Q: The target is a type II toxin-antitoxin system YafQ family toxin from Pseudomonas.

Target sequence: MAKKPPKQAQNESPDPKRAALPRRVDYTAEFGKSWERHNRAGRSDMKAMREVMTMIWMGQPLPPSYRDHELRGEWEGTRECHVGGDFLLIYQATEREVVFVDLGTHSELFR

Starting nanobody binder: EVQLVESGGGVVQPGGSLRLSCVASRISISPHVMAWYRQTPGNQRDWLATISVEGSASYADSVKGRFTVSRDNAKNTVYLQMNSLRPEDTALYYCRDRVWDYWGQGTLVTVSS

Modelled complex:
């Protein structure tokens, strides 16, 4: 399984009666630097970024428009989603913890 | 403080095999994505392999089919099995926690006749 999806498959609509406790959350030093850089520059939608991070932290499925997916290769075991345009979030999520790893444009993250 | 310590390097003839170990202390590797890199003098560190928390792995093209990364969480250890070694595999080999960016000091592998 797992391999099959759907597209949408793993991101079932939330059960409205389900109460999920938030996982522990942390972020790396690099995430913090990237956050400050983008926030200070004022060109990136930091509100949308906070909204996506909240959904991830709360365990809510991301809408398909965020194109949330696993990364491969050097980043194996982490995930990426598209917050808008060329504005990306890289994170790791387990059953017990979410770590926000980095954010930025494709060229900043994958050079 | 967190430490990653690589071992198992040495001198081997072309076509030979080595198994590198990376032992972590002061953290459990169980929830960590772990990776191997290597570096030759004057060059940047090259990515070789990454292993996820669940054990899925990816490899650089230059080592795919010859190198295998694995993990033994009970021993807090990540391994790199290197087969069919070539002179161009001569390098300092590093273990890395990919997310938290902890690095080991490296272990030297020399492949020569």
């Amino acid at each position: 399984m797992a391999k099959k999806p759907p597209k949408q498959a793993q991101n079932e609509s939330p059960d409205p009666k389900r109460a999920a406790l938030p996982r522990r959350v942390d972020y790396t030093a690099e995430f913090g630097k990237s956050w400050e850089r983008h926030n200070r520059a004022g060109r990136s939608d930091m509100k949308a970024m906070r909204e996506v991070m909240t959904m991830i932290w709360m365990g809510q499925p991301l809408p398909p428009s965020y194109r949330d997916h696993e990364l491969r290769g050097e980043w194996e075991g982490t995930r990426e989603c598209h917050v808008g345009g060329d504005f990306l979030l890289i994170y790791q999520a387990t059953e017990r913890e979410v770590v926000f790893v980095d954010l930025g444009t494709h060229s900043e993250l994958f050079r | 403080e967190v430490q990653l310590v690589e071992s198992g390097g040495g001198v081997v003839q072309p076509g030979g095999s080595l198994r590198l170990s990376c032992v972590a202390s002061r953290i459990s590797i169980s929830p960590h994505v772990m990776a191997w890199y290597r570096q030759t003098p004057g060059n940047q560190r090259d990515w070789l392999a990454t292993i996820s928390v669940e054990g899925s792995a990816s490899y650089a093209d230059s080592v795919k089919g010859r190198f295998t990364v694995s993990r033994d969480n009970a021993k807090n250890t990540v391994y790199l099995q290197m087969n069919s070694l070539r002179p161009e595999d001569t390098a300092l080999y590093y273990c890395r926690d990919r997310v938290w960016d902890y690095w080991g000091q490296g272990t030297l592998v020399t492949v020569s006749s």

A: Every structure here is a computed model, and every binding outcome is predicted rather than measured.

Q: The first trial is T50S, in the binder's CDR2. How does it fare?

A: It ranks worse. T50 hydrogen-bonds to the backbone of target E74 and rests against target E74 and E76. Serine keeps the hydroxyl and that bond but loses the E76 contact, and binder V33 and V99 change partners. Threonine's methyl group probably helps seat the binder. The starting sequence remains the template, the best design so far, on which each trial is built.

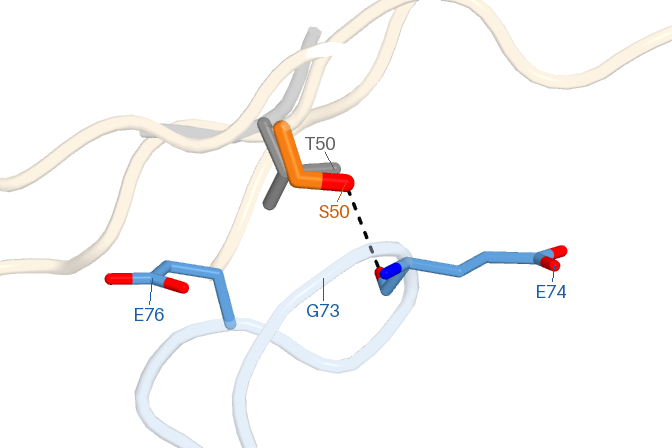
Binder edit T50S, with the old side chain in gray, the new one in orange, and target G73, E74 and E76 in blue. These views use one predicted model apiece and draw its polar contacts as dashes; the description keeps to bonds found in a majority of the models.

Q: What does V99S do in CDR3?

A: It is predicted to diminish binding sharply. Binder V99 lies against target V101, a hydrophobic residue on a strand. With serine there, the binder has no reliable placement on the target. A smaller, polar side chain is likely a poor substitute in that nonpolar contact.

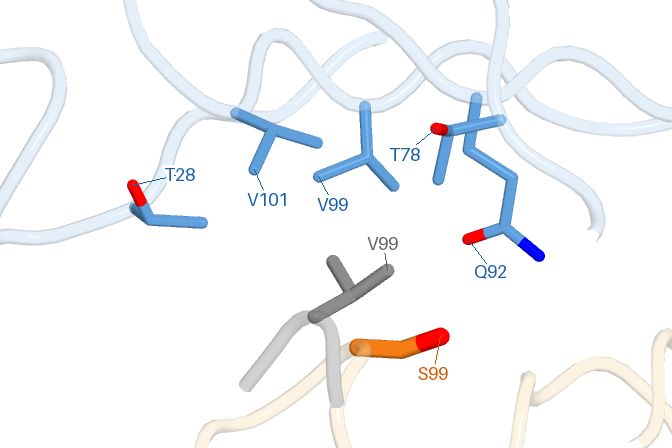
V99S overlaid on the template's pose, near target Q92, V99 and V101.

Q: And V53I/S58R/R98Y, spanning CDR2 and CDR3?

A: That is a large predicted loss. In the template, V53 only grazes target Q92, S58 hydrogen-bonds to target E76 and the backbone of target G73, and R98 leans on target E74 and W75. The variant yields no dependable complex. Arginine may be too bulky where serine fits close to the target loop, though the three edits cannot be judged separately.

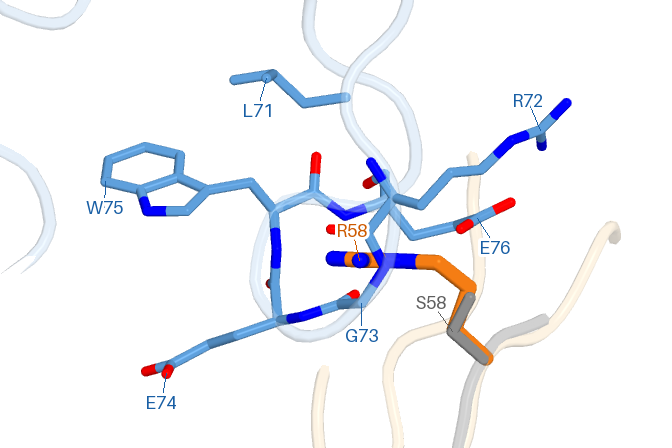
S58R on the template's pose, beside target residues L71 through E76.

Q: How does S56G/A57L/R98K compare with the template?

A: It is expected to reduce affinity. Glycine removes the hydrogen bond from binder S56 to target E76, which leucine at 57 only brushes, as alanine does. K98 keeps the contacts with target E74 and W75 and forms a salt bridge to E74. Elsewhere, binder S58 loses its hydrogen bond to target E76, and binder T50 its packing against target E74. A looser CDR2 hold on these glutamates may outweigh the salt bridge.

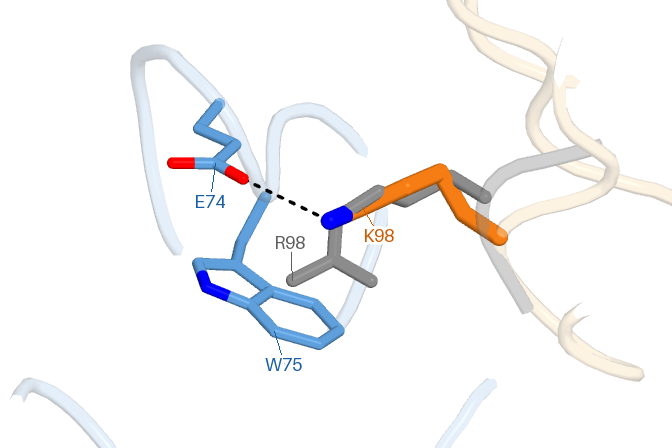
R98K with target E74 and W75.

Q: What about S56R/R98D/V99K?

A: It ranks far worse. The edits replace the serine bonded to target E76, the arginine beside target E74 and W75, and the valine against target V101. No trustworthy pose emerges to show new contacts. Aspartate could repel target E74, and lysine brings charge to a hydrophobic contact, but no edit's own effect is isolated.

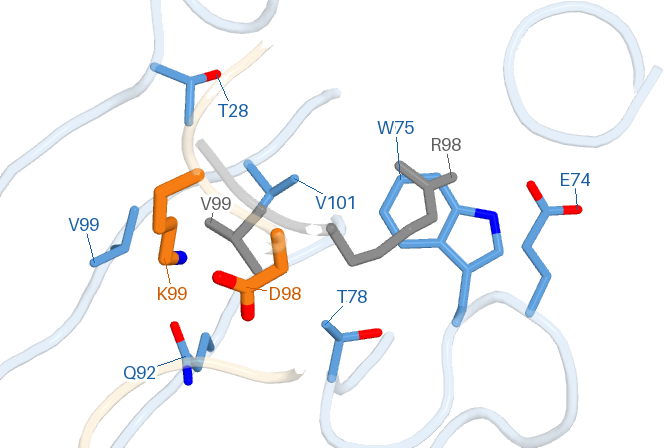
V99K and R98D superimposed on the template's pose, with target E74, W75, V99 and V101.

Q: P31V/S58T/R98T changes all three CDRs. What happens?

A: It is expected to hurt badly. The template's P31 makes a backbone hydrogen bond with target Q92, S58 bonds to target G73 and E76, and R98 lies along target E74 and W75. The variant's position is uncertain. Threonine might crowd the loop at binder position 58 or fall short of the target at 98.

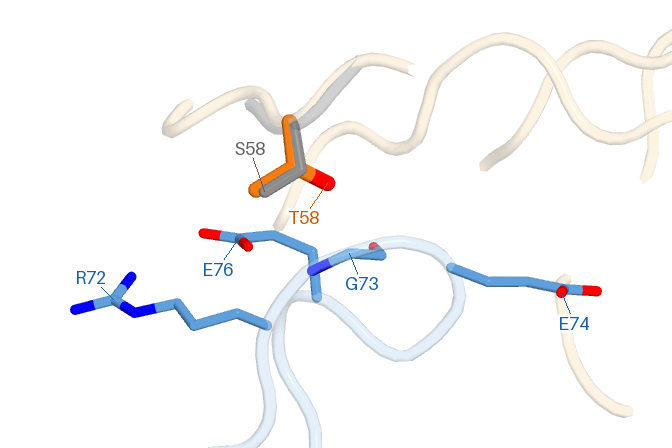
S58T placed on the template's pose, next to target G73, E74 and E76.

Q: What is the prediction for V33I/T50L/A57I, in CDR1 and CDR2?

A: A large predicted loss. Before the edits, V33 touches target G77, T50 bonds to the backbone of target E74, and A57 hardly reaches target E76. Afterward there is no convincing complex. Leucine cannot make threonine's side-chain hydrogen bond, which is one plausible cause, although all three edits add bulk at once.

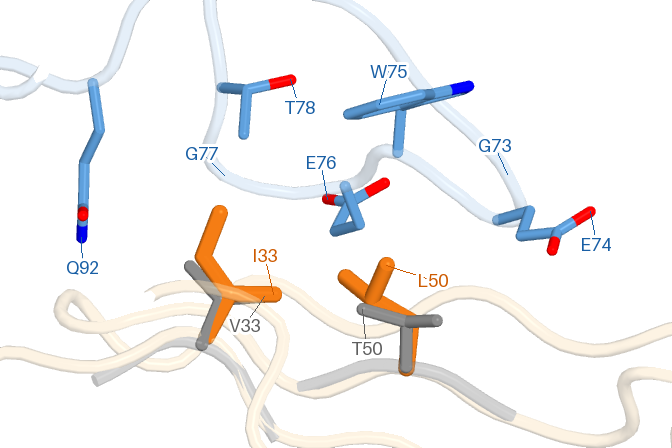
T50L and V33I on the template's pose, with target G73 through T78 and Q92.

Q: And V33A alone?

A: Affinity is expected to fall steeply. Valine reaches target G77, whereas the alanine variant finds no secure placement. Glycine has no side chain to extend toward the binder, so the binder probably has to supply the bulk that fills this space.

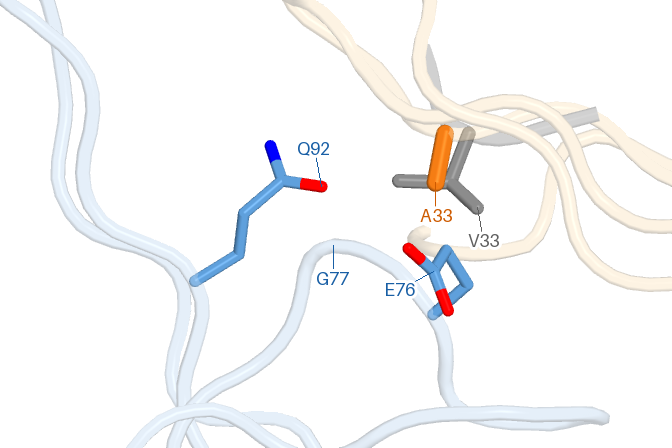
V33A beside target E76, G77 and Q92.

Q: Back in CDR3, how does V99H do?

A: It ranks far below the template. Histidine replaces the valine that meets target V101, and the resulting pose is too uncertain to interpret. Together with V99S, this suggests that the spot suits a compact hydrophobic side chain better than a polar one, whether smaller or larger.

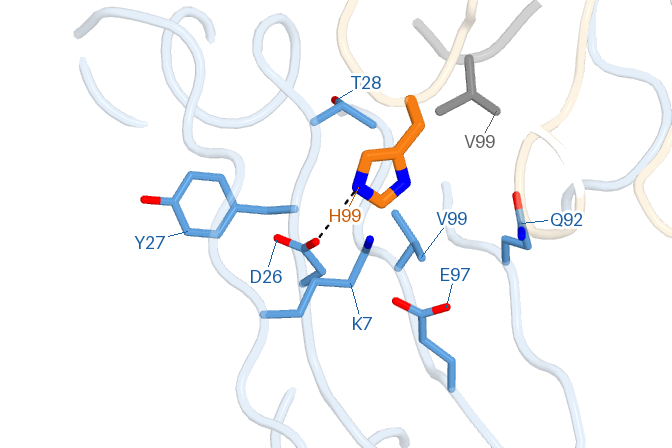
V99H among target D26, Y27, T28, Q92 and V99.

Q: What comes of S56I/R96A/W100L?

A: It is predicted to diminish binding greatly. In the template, S56 bonds to target E76, binder R96 forms a salt bridge with target E74, and W100 spreads across target D26, Y27, T28 and V99. The variant cannot be placed with confidence. It gives up a hydroxyl, a positive charge and a broad aromatic ring, any of which could matter.

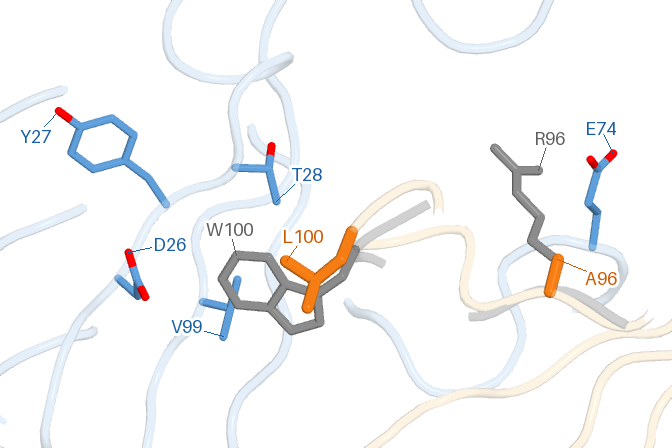
W100L and R96A overlaid on the template's pose, with target D26, Y27, T28, E74 and V99.

Q: T50K/S52G/S58G lies entirely within CDR2. How does it rank?

A: Far worse. Binder T50 and S58 both hydrogen-bond to the target loop's backbone, while S52 skims target E76 and G77. No settled pose remains. Lysine might seem suited to an acidic loop, but charge apparently does not make up for the lost hydroxyls, and the glycines may also loosen CDR2.

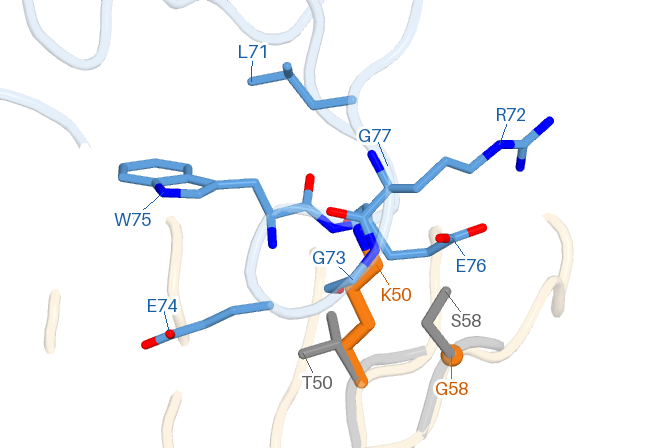
T50K and S58G on the template's pose, along target L71 through G77.

Q: And S56D/S58I/R96S?

A: This is expected to reduce affinity substantially. It removes the serines bonded to target E76 and the arginine paired with target E74, leaving no credible model of the complex. Adding a negative charge while deleting a positive one probably makes a poor match for those glutamates.

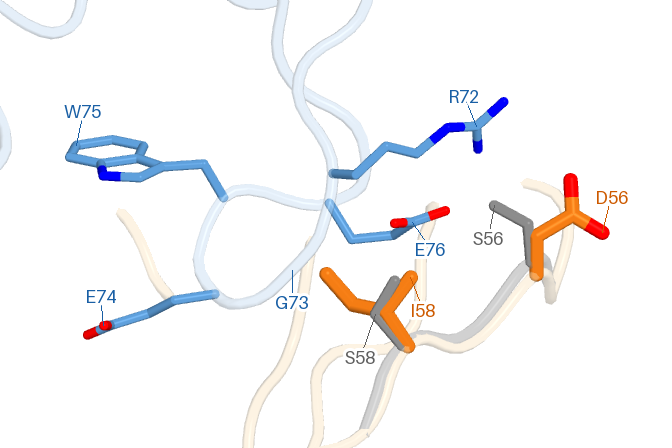
S58I and S56D superimposed on the template's pose, facing target R72 through E76.

Q: What does V53P do in CDR2?

A: It ranks better and becomes the template. Proline, like valine, only grazes target Q92, so its own contacts do not explain the gain. The neighboring binder S52, however, now settles against target E76. Proline restricts the backbone and may hold CDR2 in a shape that suits the target loop.

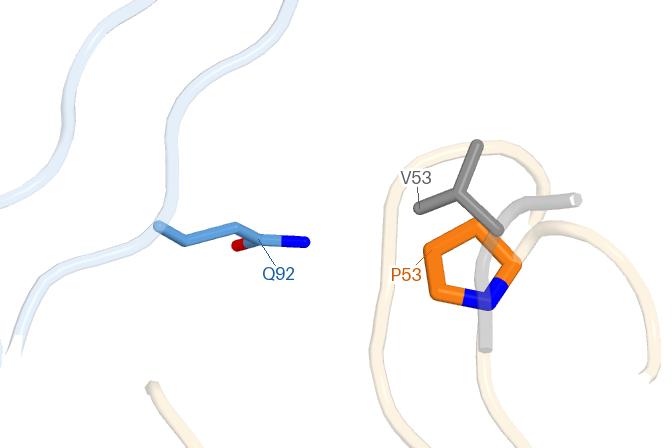
V53P near target Q92.

Q: On that template, what about V33I/S56R/D101N?

A: It is predicted to boost binding, and all three edits carry forward. I33 keeps the contact with target G77 and also reaches target E76 and Q92. R56 replaces serine's hydrogen bond to target E76 with a salt bridge. N101 just brushes target E30, where aspartate has no lasting contact. In exchange, binder S52 slips off target E76, and binder R98 loses a salt bridge it makes to target E74 in the V53P template.

Fuller packing and more positive charge near an acidic surface are plausible reasons, though the credit cannot be divided. V33I and S56R each appear in an earlier losing combination, so those losses likely reflect the accompanying edits or the different template.

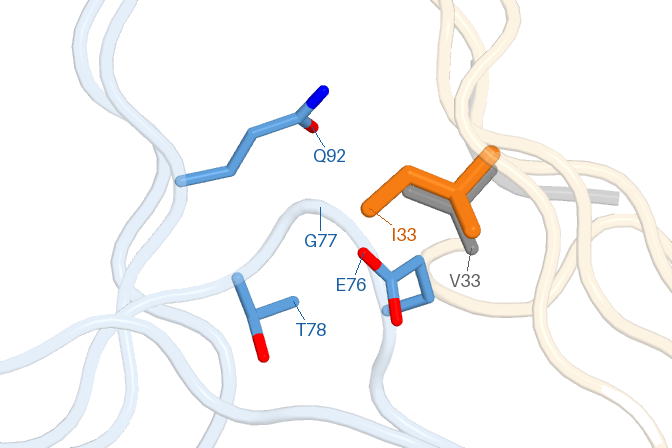
V33I with target E76, G77, T78 and Q92.

Q: How does S58T/V99A/N101Y fare?

A: It is a large predicted loss. The template's S58 bonds to target G73 and E76, its V99 meets target V101, and its N101 lightly touches target E30. The variant's placement is unreliable. Alanine may be too short at 99, and threonine too crowded at 58, but S58T again comes with other edits, so its role stays uncertain.

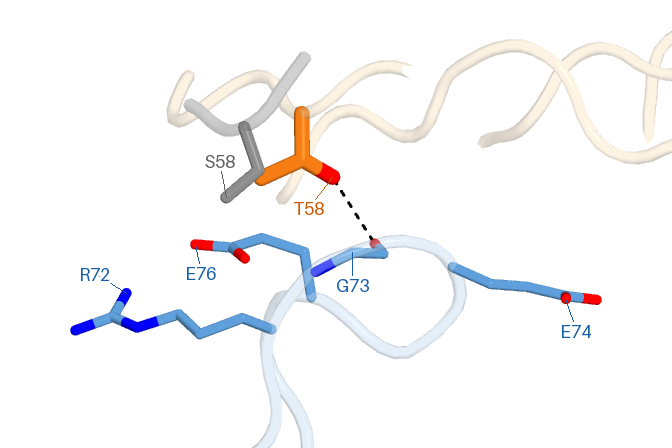
S58T beside target R72, G73, E74 and E76.

Q: What about W100M by itself, in CDR3?

A: It is expected to hurt severely. Tryptophan covers target D26, Y27, T28 and V99, and with methionine no well-defined complex emerges. Hydrophobicity alone seems insufficient, since a thin, flexible chain probably cannot cover that patch as a broad, rigid ring does.

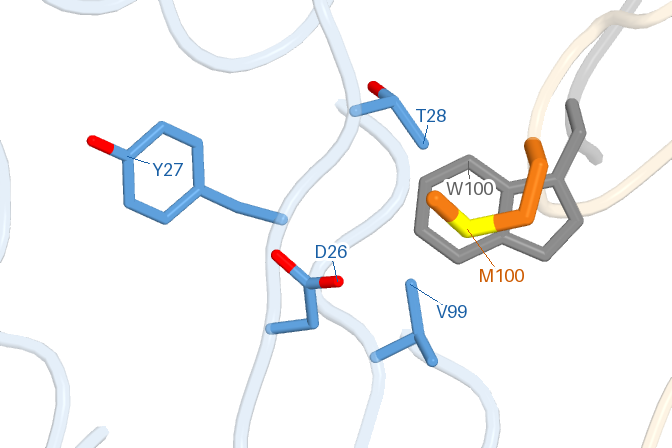
W100M with target D26, Y27, T28 and V99.

Q: And S30I/P31D/M34I, in CDR1?

A: It is expected to enhance affinity, so these edits join the template. D31 keeps proline's backbone hydrogen bond with target Q92, adds packing against target T94 and R96, and forms a salt bridge with that arginine. I30 grazes target R96, whereas serine makes no consistent contact, and binder position 34 has no steady target contact before or after. Binder S52 also returns to target E76. The new charge pair is the most visible explanation, although P31D is not tested alone.

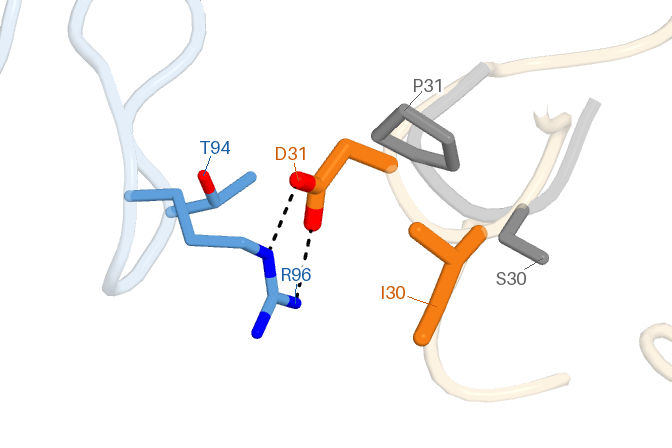
P31D and S30I near target T94 and R96.

Q: Which design ranks best overall?

A: The one carrying S30I/P31D/V33I/M34I/V53P/S56R/D101N. It ranks far better than the start, and its interface is predicted with confidence.

Final binder sequence: EVQLVESGGGVVQPGGSLRLSCVASRISIIDHIIAWYRQTPGNQRDWLATISPEGRASYADSVKGRFTVSRDNAKNTVYLQMNSLRPEDTALYYCRDRVWNYWGQGTLVTVSS

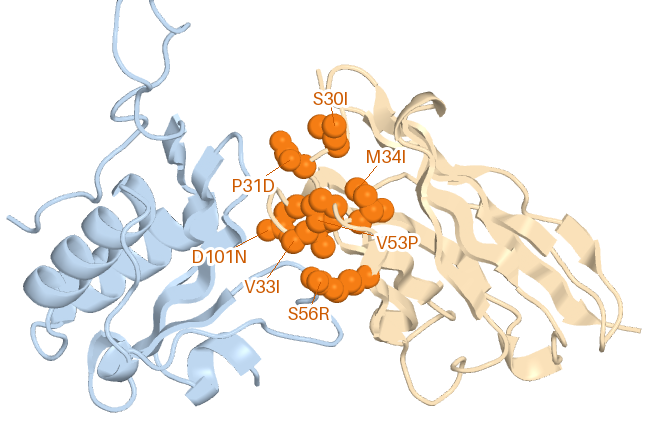
The whole final complex, with the target in pale blue, the binder in pale orange, and side chains that differ from the start as orange spheres.

Q: What does this target want from a binder?

A: The predictions favor hydrogen bonds and well-placed positive charge around the target's acidic loop. Binder T50 and S58 offer small hydroxyl side chains to its backbone, while framework Y37 hydrogen-bonds to target E74 and framework W47 rests on target G73 and E74. Binder R96 pairs with target E74, and binder R98 lies against target W75. In the final model, binder R56 makes its salt bridge with target E70 while still touching target E76.

Around that core, the models prefer a branched hydrophobic residue at binder position 33, compact valine at 99 against target V99 and V101, and tryptophan at 100 across target D26 through T28. Proline at binder position 53 is expected to help, perhaps through loop shape, and aspartate at 31 appears to suit target R96.

They disfavor shrinking binder residues 33 or 50, making 99 polar, and replacing the ring at 100. Combinations that alter binder S58, R96 or R98 also all rank worse, so those residues are best kept, though none is tested on its own.